Designing a minibinder for a DUF6922 domain-containing protein

The surface our binder covers is a mostly helical face of a DUF6922 domain-containing protein from the Microgenomates group, where aromatic and aliphatic side chains lie among several lysines. The binder is a three-helix minibinder of 63 residues. Every structure and every effect on binding here is computed, with nothing measured.

The target: MALPKFLQPCLASYNLGQLNIKRDKILIITSVLNQGGYRTLKWLTKTYGQKEIKSVVRNPVRGMWYEWILKYWLKIFGAKLPNQIYQKAIIKL

The starting binder: MKIEDMTDEELIEELKAFGANLSDEEVKEVLEAAKEAKKKGAANPVFDKLTEYYEKRLKKKKN

The predicted pose of the binder on its target:
Amino acid sequence: MALPKFLQPCLASYNLGQLNIKRDKILIITSVLNQGGYRTLKWLTKTYGQKEIKSVVRNPVRGMWYEWILKYWLKIFGAKLPNQIYQKAIIKL
Amino acid sequence: MKIEDMTDEELIEELKAFGANLSDEEVKEVLEAAKEAKKKGAANPVFDKLTEYYEKRLKKKKN
Repeated sequence: MALPKFLQPCLASYNLGQLNIKRDKILIITSVLNQGGYRTLKWLTKTYGQKEIKSVVRNPVRGMWYEWILKYWLKIFGAKLPNQIYQKAIIKL
Repeated sequence: MKIEDMTDEELIEELKAFGANLSDEEVKEVLEAAKEAKKKGAANPVFDKLTEYYEKRLKKKKN
């Protein structure tokens, strides 16, 4: 149940030892989708189902998403969000 | 969970399944989003590979 150390760059502000794959799945999926590459995305698709991953993109956590990343994943899933939900999800720089 | 058992190509196949039912118009929207992400400096080789797949898909349909 421990998170592999190679996830740490995607979860830079978190202590991996205090995260749980099941309890914290929304945070973990969001962080990997925003910042992950081949290795971390491979881990993600092996750890969570496509429905779980799609659900996180369709219900994005407030203030946790880079706009261009969220937009790209939404288009890949063929999904649309109400503008208010989309704008609230974007990290304010 | 054995990360070394999955190739880069197998990851791309998994991610392609996310968009298996996209229309050609929706694929064009993916390509436009990819262009914008690149302009914003989002360098991600996984996105580049997925975008390459969708570009080829549209070209096949034109023939």

Each trial makes replacements in the best binder so far, the incumbent, and is compared with it.

1. With F18W+T51N, computed binding goes up. Binder F18, in the first helix, lies against target Q50, I53, W73 and F77; tryptophan keeps these and also reaches T45 and I76. In the third helix, N51 retains threonine's hydrogen bond to target Y72 and adds packing. The larger ring plausibly fills its site better, but either replacement could be responsible. Both carry forward.

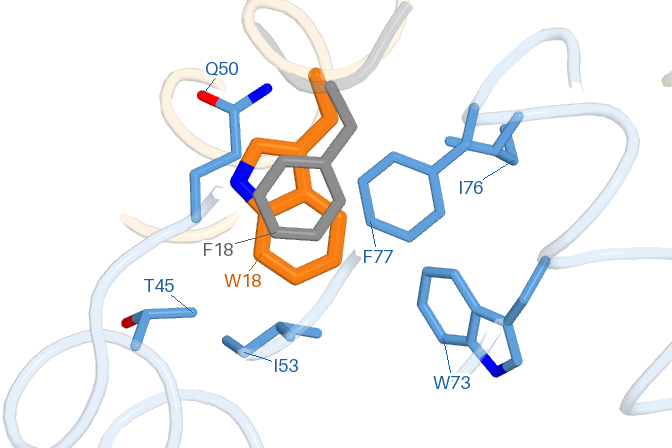
F18W beside target T45, Q50, I53, W73, I76 and F77, with the old side chain gray, the new one orange and target residues blue. Here and below, any dashes link polar atoms that lie close in one sampled model; the description keeps to bonds found in a majority of the models.

2. A37M+F47Y leaves computed binding about level. In the second helix, methionine reaches target W68, I69 and Y72, where alanine only grazed W68. In the third, tyrosine keeps phenylalanine's packing and adds hydrogen bonds to target W73 and the L33 backbone. These extra contacts bring no clear gain, so the incumbent stays.

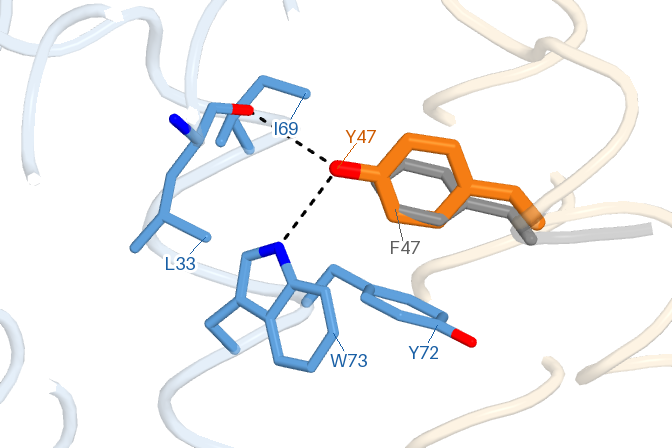
F47Y with target L33, I69, Y72 and W73.

3. M1Y+T7V makes no real difference to the modelled interface. The binder's first residue gives up a faint contact with target K46, while V7 settles against target Y38. Binder E4 gains backbone hydrogen bonds as M6 loses its contacts, perhaps an even trade within this loop. Neither replacement is kept.

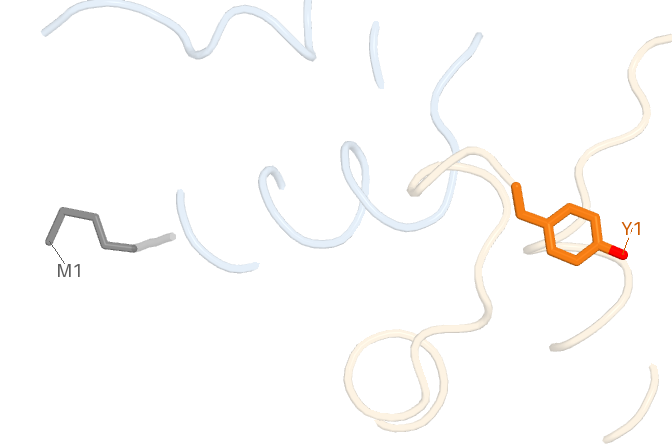
M1Y, with the old binder overlaid on the new pose and no target residue near enough to draw.

4. The modelled interface improves with I3P+A37M+A43P+F47Y. Binder M37 covers target W68 and Y72, and Y47 forms the same hydrogen bonds as in trial 2. P3 stays on target W43 and exchanges R39 for F6, while P43 has no lasting contact. Since the other pair was neutral alone, the prolines seem to contribute, perhaps by stiffening their loops. All four enter the incumbent.

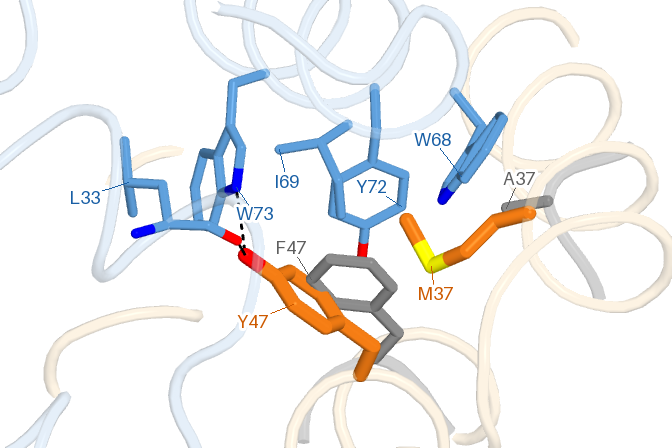
F47Y and A37M with target L33, W68, I69, Y72 and W73.

5. K40R+K61S is expected to help. Arginine, in the second helix, preserves lysine's packing on target W68 and adds a salt bridge to E67, a pairing suited to its broad, charged tip. Binder position 61 has no steady contact either way. The bridge is the likelier explanation, though it is not tested alone, and both replacements are kept.

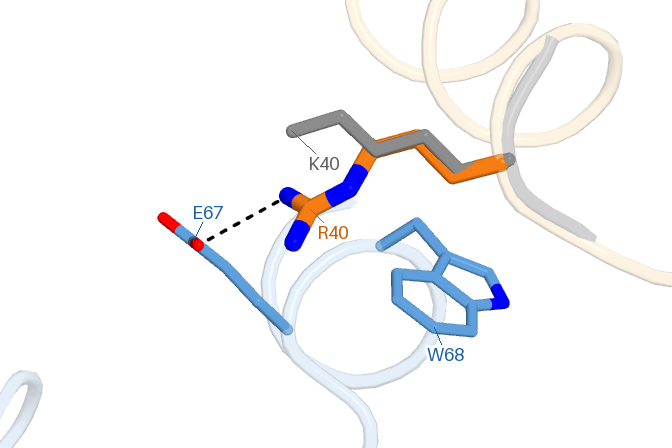
K40R with target E67 and W68.

6. With L11W+R40W+V46Q+Y47I, computed binding goes down sharply. No reliable pose emerges, so we can only consider what is given up. Binder L11 and V46 both packed on target Y38 and L41, R40 supplied the salt bridge, and Y47 made two hydrogen bonds. Crowding and misplaced polarity are possible causes, and the incumbent stands.

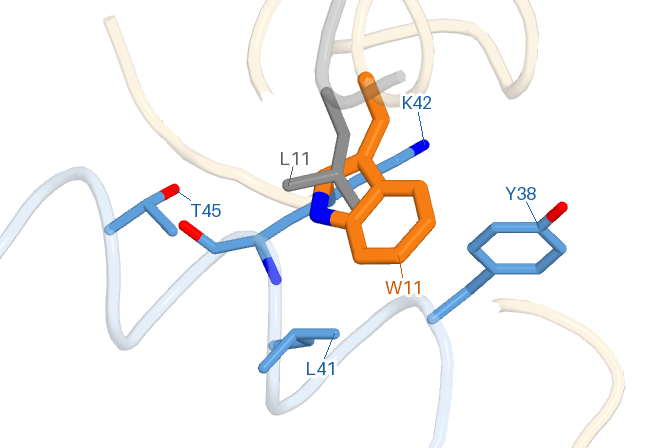
L11W with target Y38, L41, K42 and T45.

7. L22Y+G41S is expected to hurt. Like leucine, the tyrosine in this binder loop rests on target I76, and it adds hydrogen bonds to the backbone of I76 and F77. Serine makes firmer contact with target W68 than glycine did. Binder V30 loses target Y72, but otherwise the contacts do little to explain the decline. The pair is dropped.

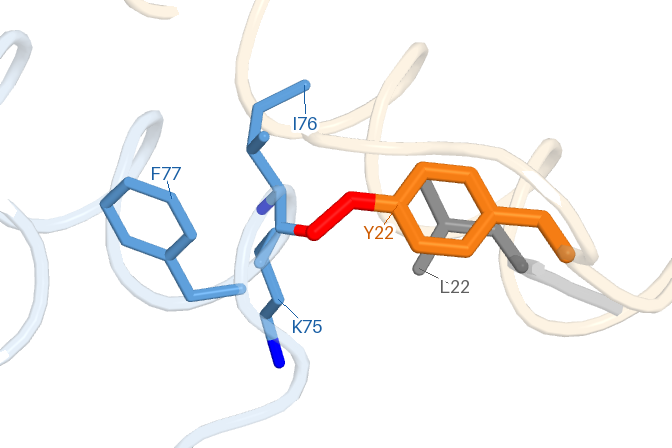
L22Y with target K75, I76 and F77.

8. The modelled interface deteriorates badly under E4D+L11A. Leucine in the first helix packed against target Y38, L41 and K42, whereas alanine only brushes K42. Binder E4 had just faint contacts to lose. A gap left at position 11 is the likely cause, and the incumbent is unchanged.

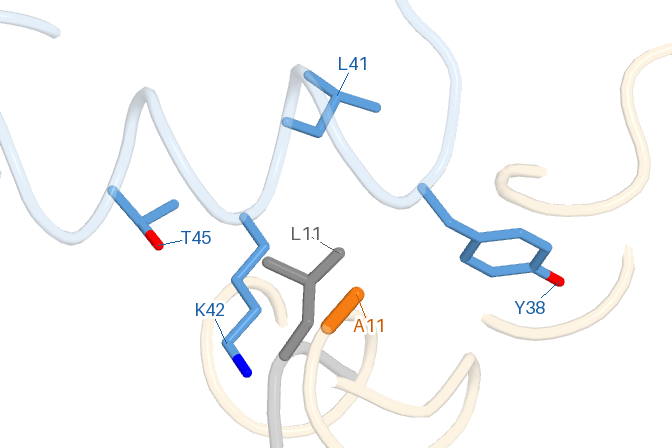
L11A with target Y38, L41, K42 and T45.

9. Computed binding goes down with Y47F+Y54L. Phenylalanine still packs on target I69, Y72 and W73 but lacks the hydroxyl for the hydrogen bonds. Further along the third helix, leucine hardly reaches target I76, which Y54 covered. Either loss could matter, so both tyrosines remain.

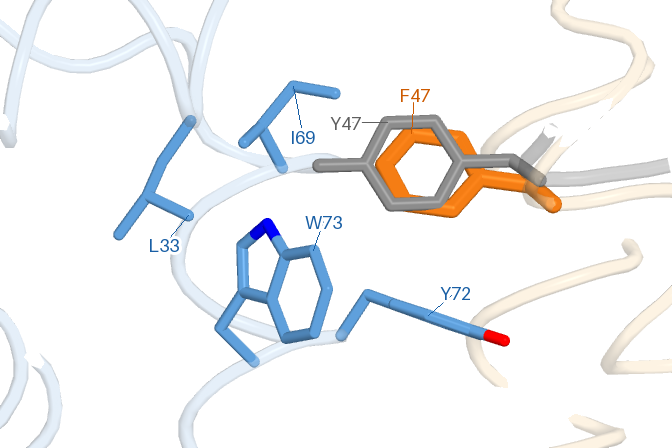
Y47F with target L33, I69, Y72 and W73.

10. D8I+W18I+L22F+R40K is expected to hurt greatly. The model cannot place this binder with confidence. It removes binder D8's salt bridge to target K42, the broad ring at position 18 and the arginine paired with target E67, while enlarging the side chain on I76. We cannot apportion the damage, and nothing is kept.

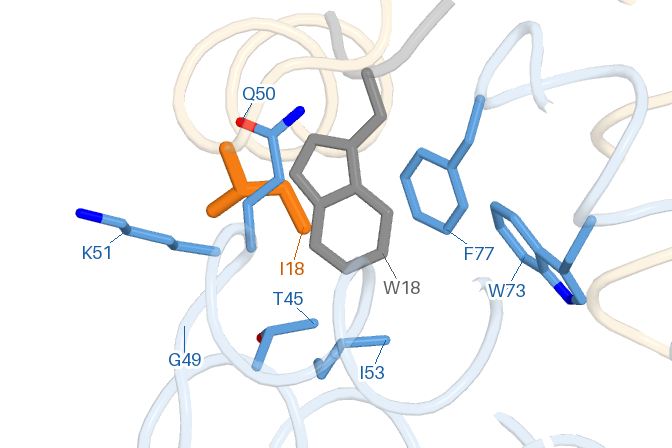
W18I overlaid on the incumbent's pose, with target T45, G49, Q50, K51, I53, W73 and F77.

11. Under M6S+P45A, the modelled interface deteriorates. Serine keeps the backbone hydrogen bond to target K42 but loses methionine's packing on K42 and K46. Alanine, like proline, touches target Y38, and binder R40 loses its salt bridge. Trial 3 lost the M6 contacts without a net cost, so those may not be the whole story. The incumbent holds.

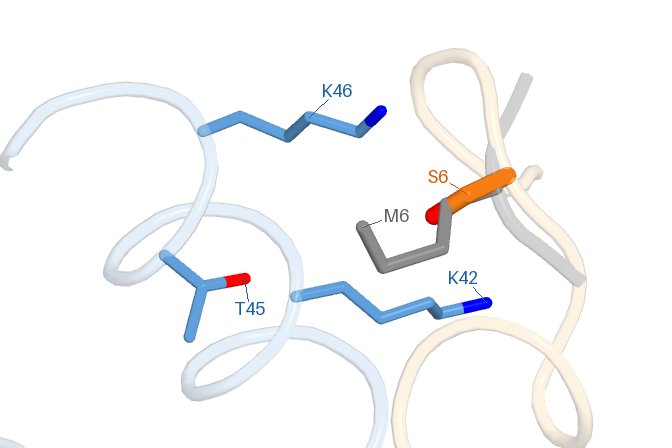
M6S with target K42, T45 and K46.

12. M37G+R40Y makes computed binding go down. Glycine surrenders most of methionine's contact with target W68 and Y72, and may also loosen the second helix. Tyrosine cannot form the salt bridge to target E67 and finds no steady partner. Both replacements are discarded.

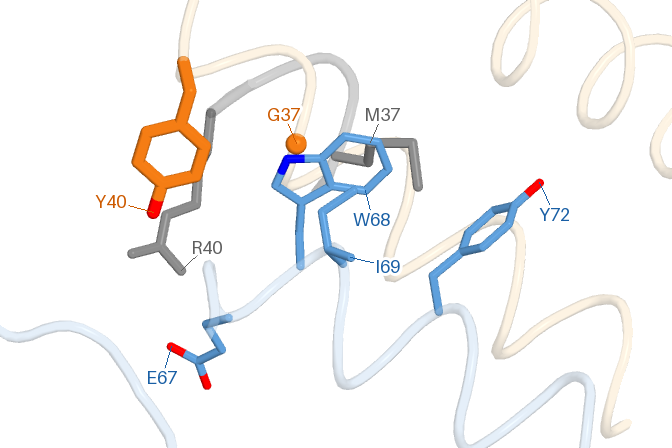
M37G and R40Y with target E67, W68, I69 and Y72.

13. With M6W+W18N+L22V+A34V, the modelled interface deteriorates severely. No dependable pose remains to inspect. A small polar residue replaces the binder's large ring at 18, the side chain on target I76 shortens, and those facing target K42 and Y72 grow. Losing the ring is a plausible cause among several, and the incumbent stays.

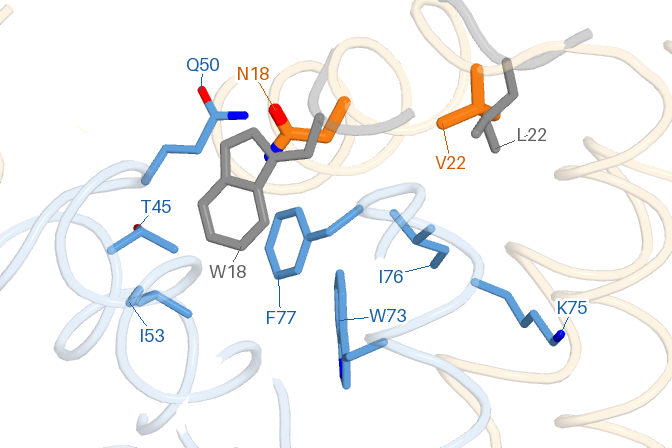
W18N and L22V overlaid on the incumbent's pose, with target T45, Q50, I53, W73, K75, I76 and F77.

14. Computed binding goes down steeply for T7Y+W18G. Glycine offers only a backbone hydrogen bond to target Q50, abandoning tryptophan's packing from T45 across to F77. Binder Y7 merely skims target Y38, and M6 loses its contacts. Binder L11 and L15 pick up some packing, apparently too little to make up for the ring. The variant is set aside.

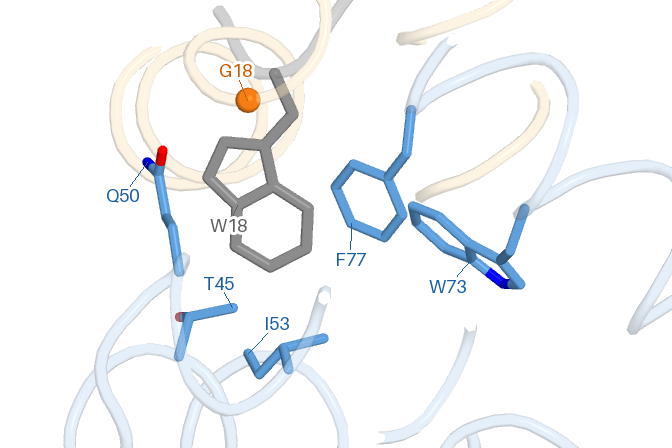
W18G with target T45, Q50, I53, W73 and F77.

15. L11D+L22K is expected to hurt a great deal. Aspartate loses leucine's contacts with target Y38 and L41 and scarcely meets K42, despite their opposite charges. Lysine retains packing on target I76 and adds a hydrogen bond to its backbone, while binder M6 again disengages. As in trial 8, position 11 seems to need nonpolar bulk. Neither is adopted.

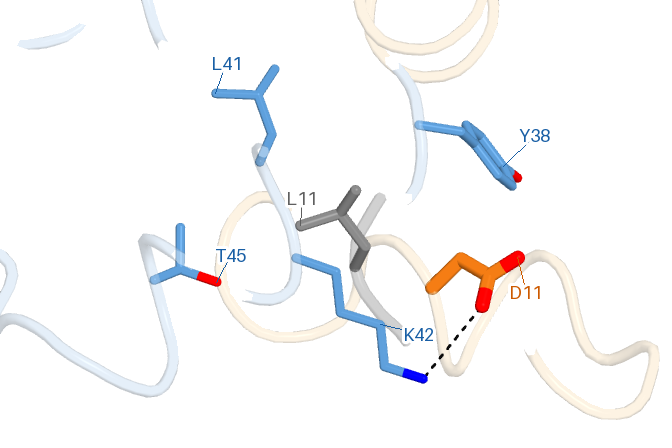
L11D with target Y38, L41, K42 and T45.

16. With A17S+K62Q, the modelled interface improves. Neither position, in the first and third helices, has steady target contact before or after. Elsewhere, binder M1, P3 and L50 gain packing on target K46, F6 and W73, respectively. Any benefit is presumably indirect, and the contacts do not show how it arises. Both are kept.

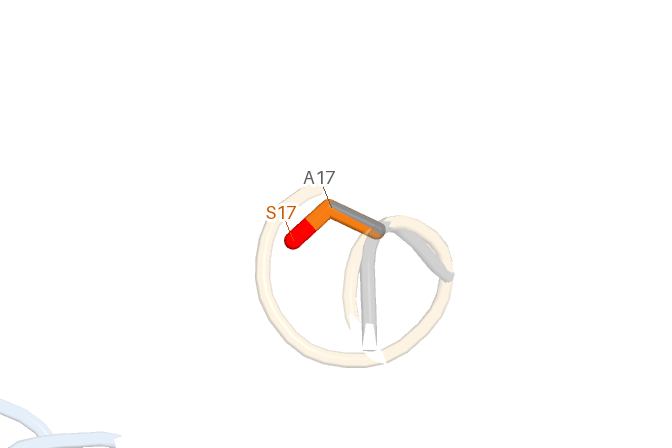
A17S, with no target residue near enough to draw.

That incumbent is the best design overall, with predicted binding far better than at the start and a confidently modelled interface. It carries I3P+A17S+F18W+A37M+K40R+A43P+F47Y+T51N+K61S+K62Q.

The final binder: MKPEDMTDEELIEELKSWGANLSDEEVKEVLEAAKEMKKRGAPNPVYDKLNEYYEKRLKKSQN

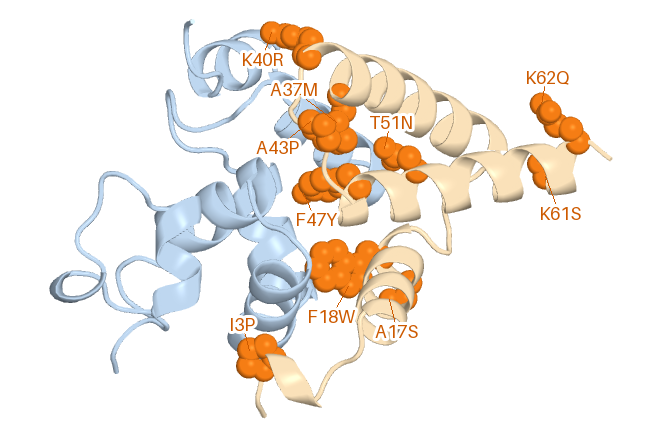
The whole final complex, with the target pale blue, the binder pale orange and side chains that differ from the start as orange spheres.

What does this target want? The predictions favor a large aromatic at binder position 18, spanning target T45, Q50, I53, W73 and F77, and leucine at 11, joining binder V46 against target Y38 and L41. They favor tyrosine at 47, packing among target I69, Y72 and W73 while forming hydrogen bonds, and methionine at 37 over target W68 and Y72. Target I76 is covered by binder L22, V30 and Y54. Around these nonpolar contacts, the preferred design pairs binder R40 with target E67, and binder D8, E29 and E36 with target K42, K75 and K71, respectively.

The predictions argue against shrinking position 18, putting a small, charged or very bulky residue at 11, and stripping the side chains that cover target W68. Extra hydrogen bonds alone do not guarantee a computed gain. Because every trial combines replacements, each preference for a single position remains an inference.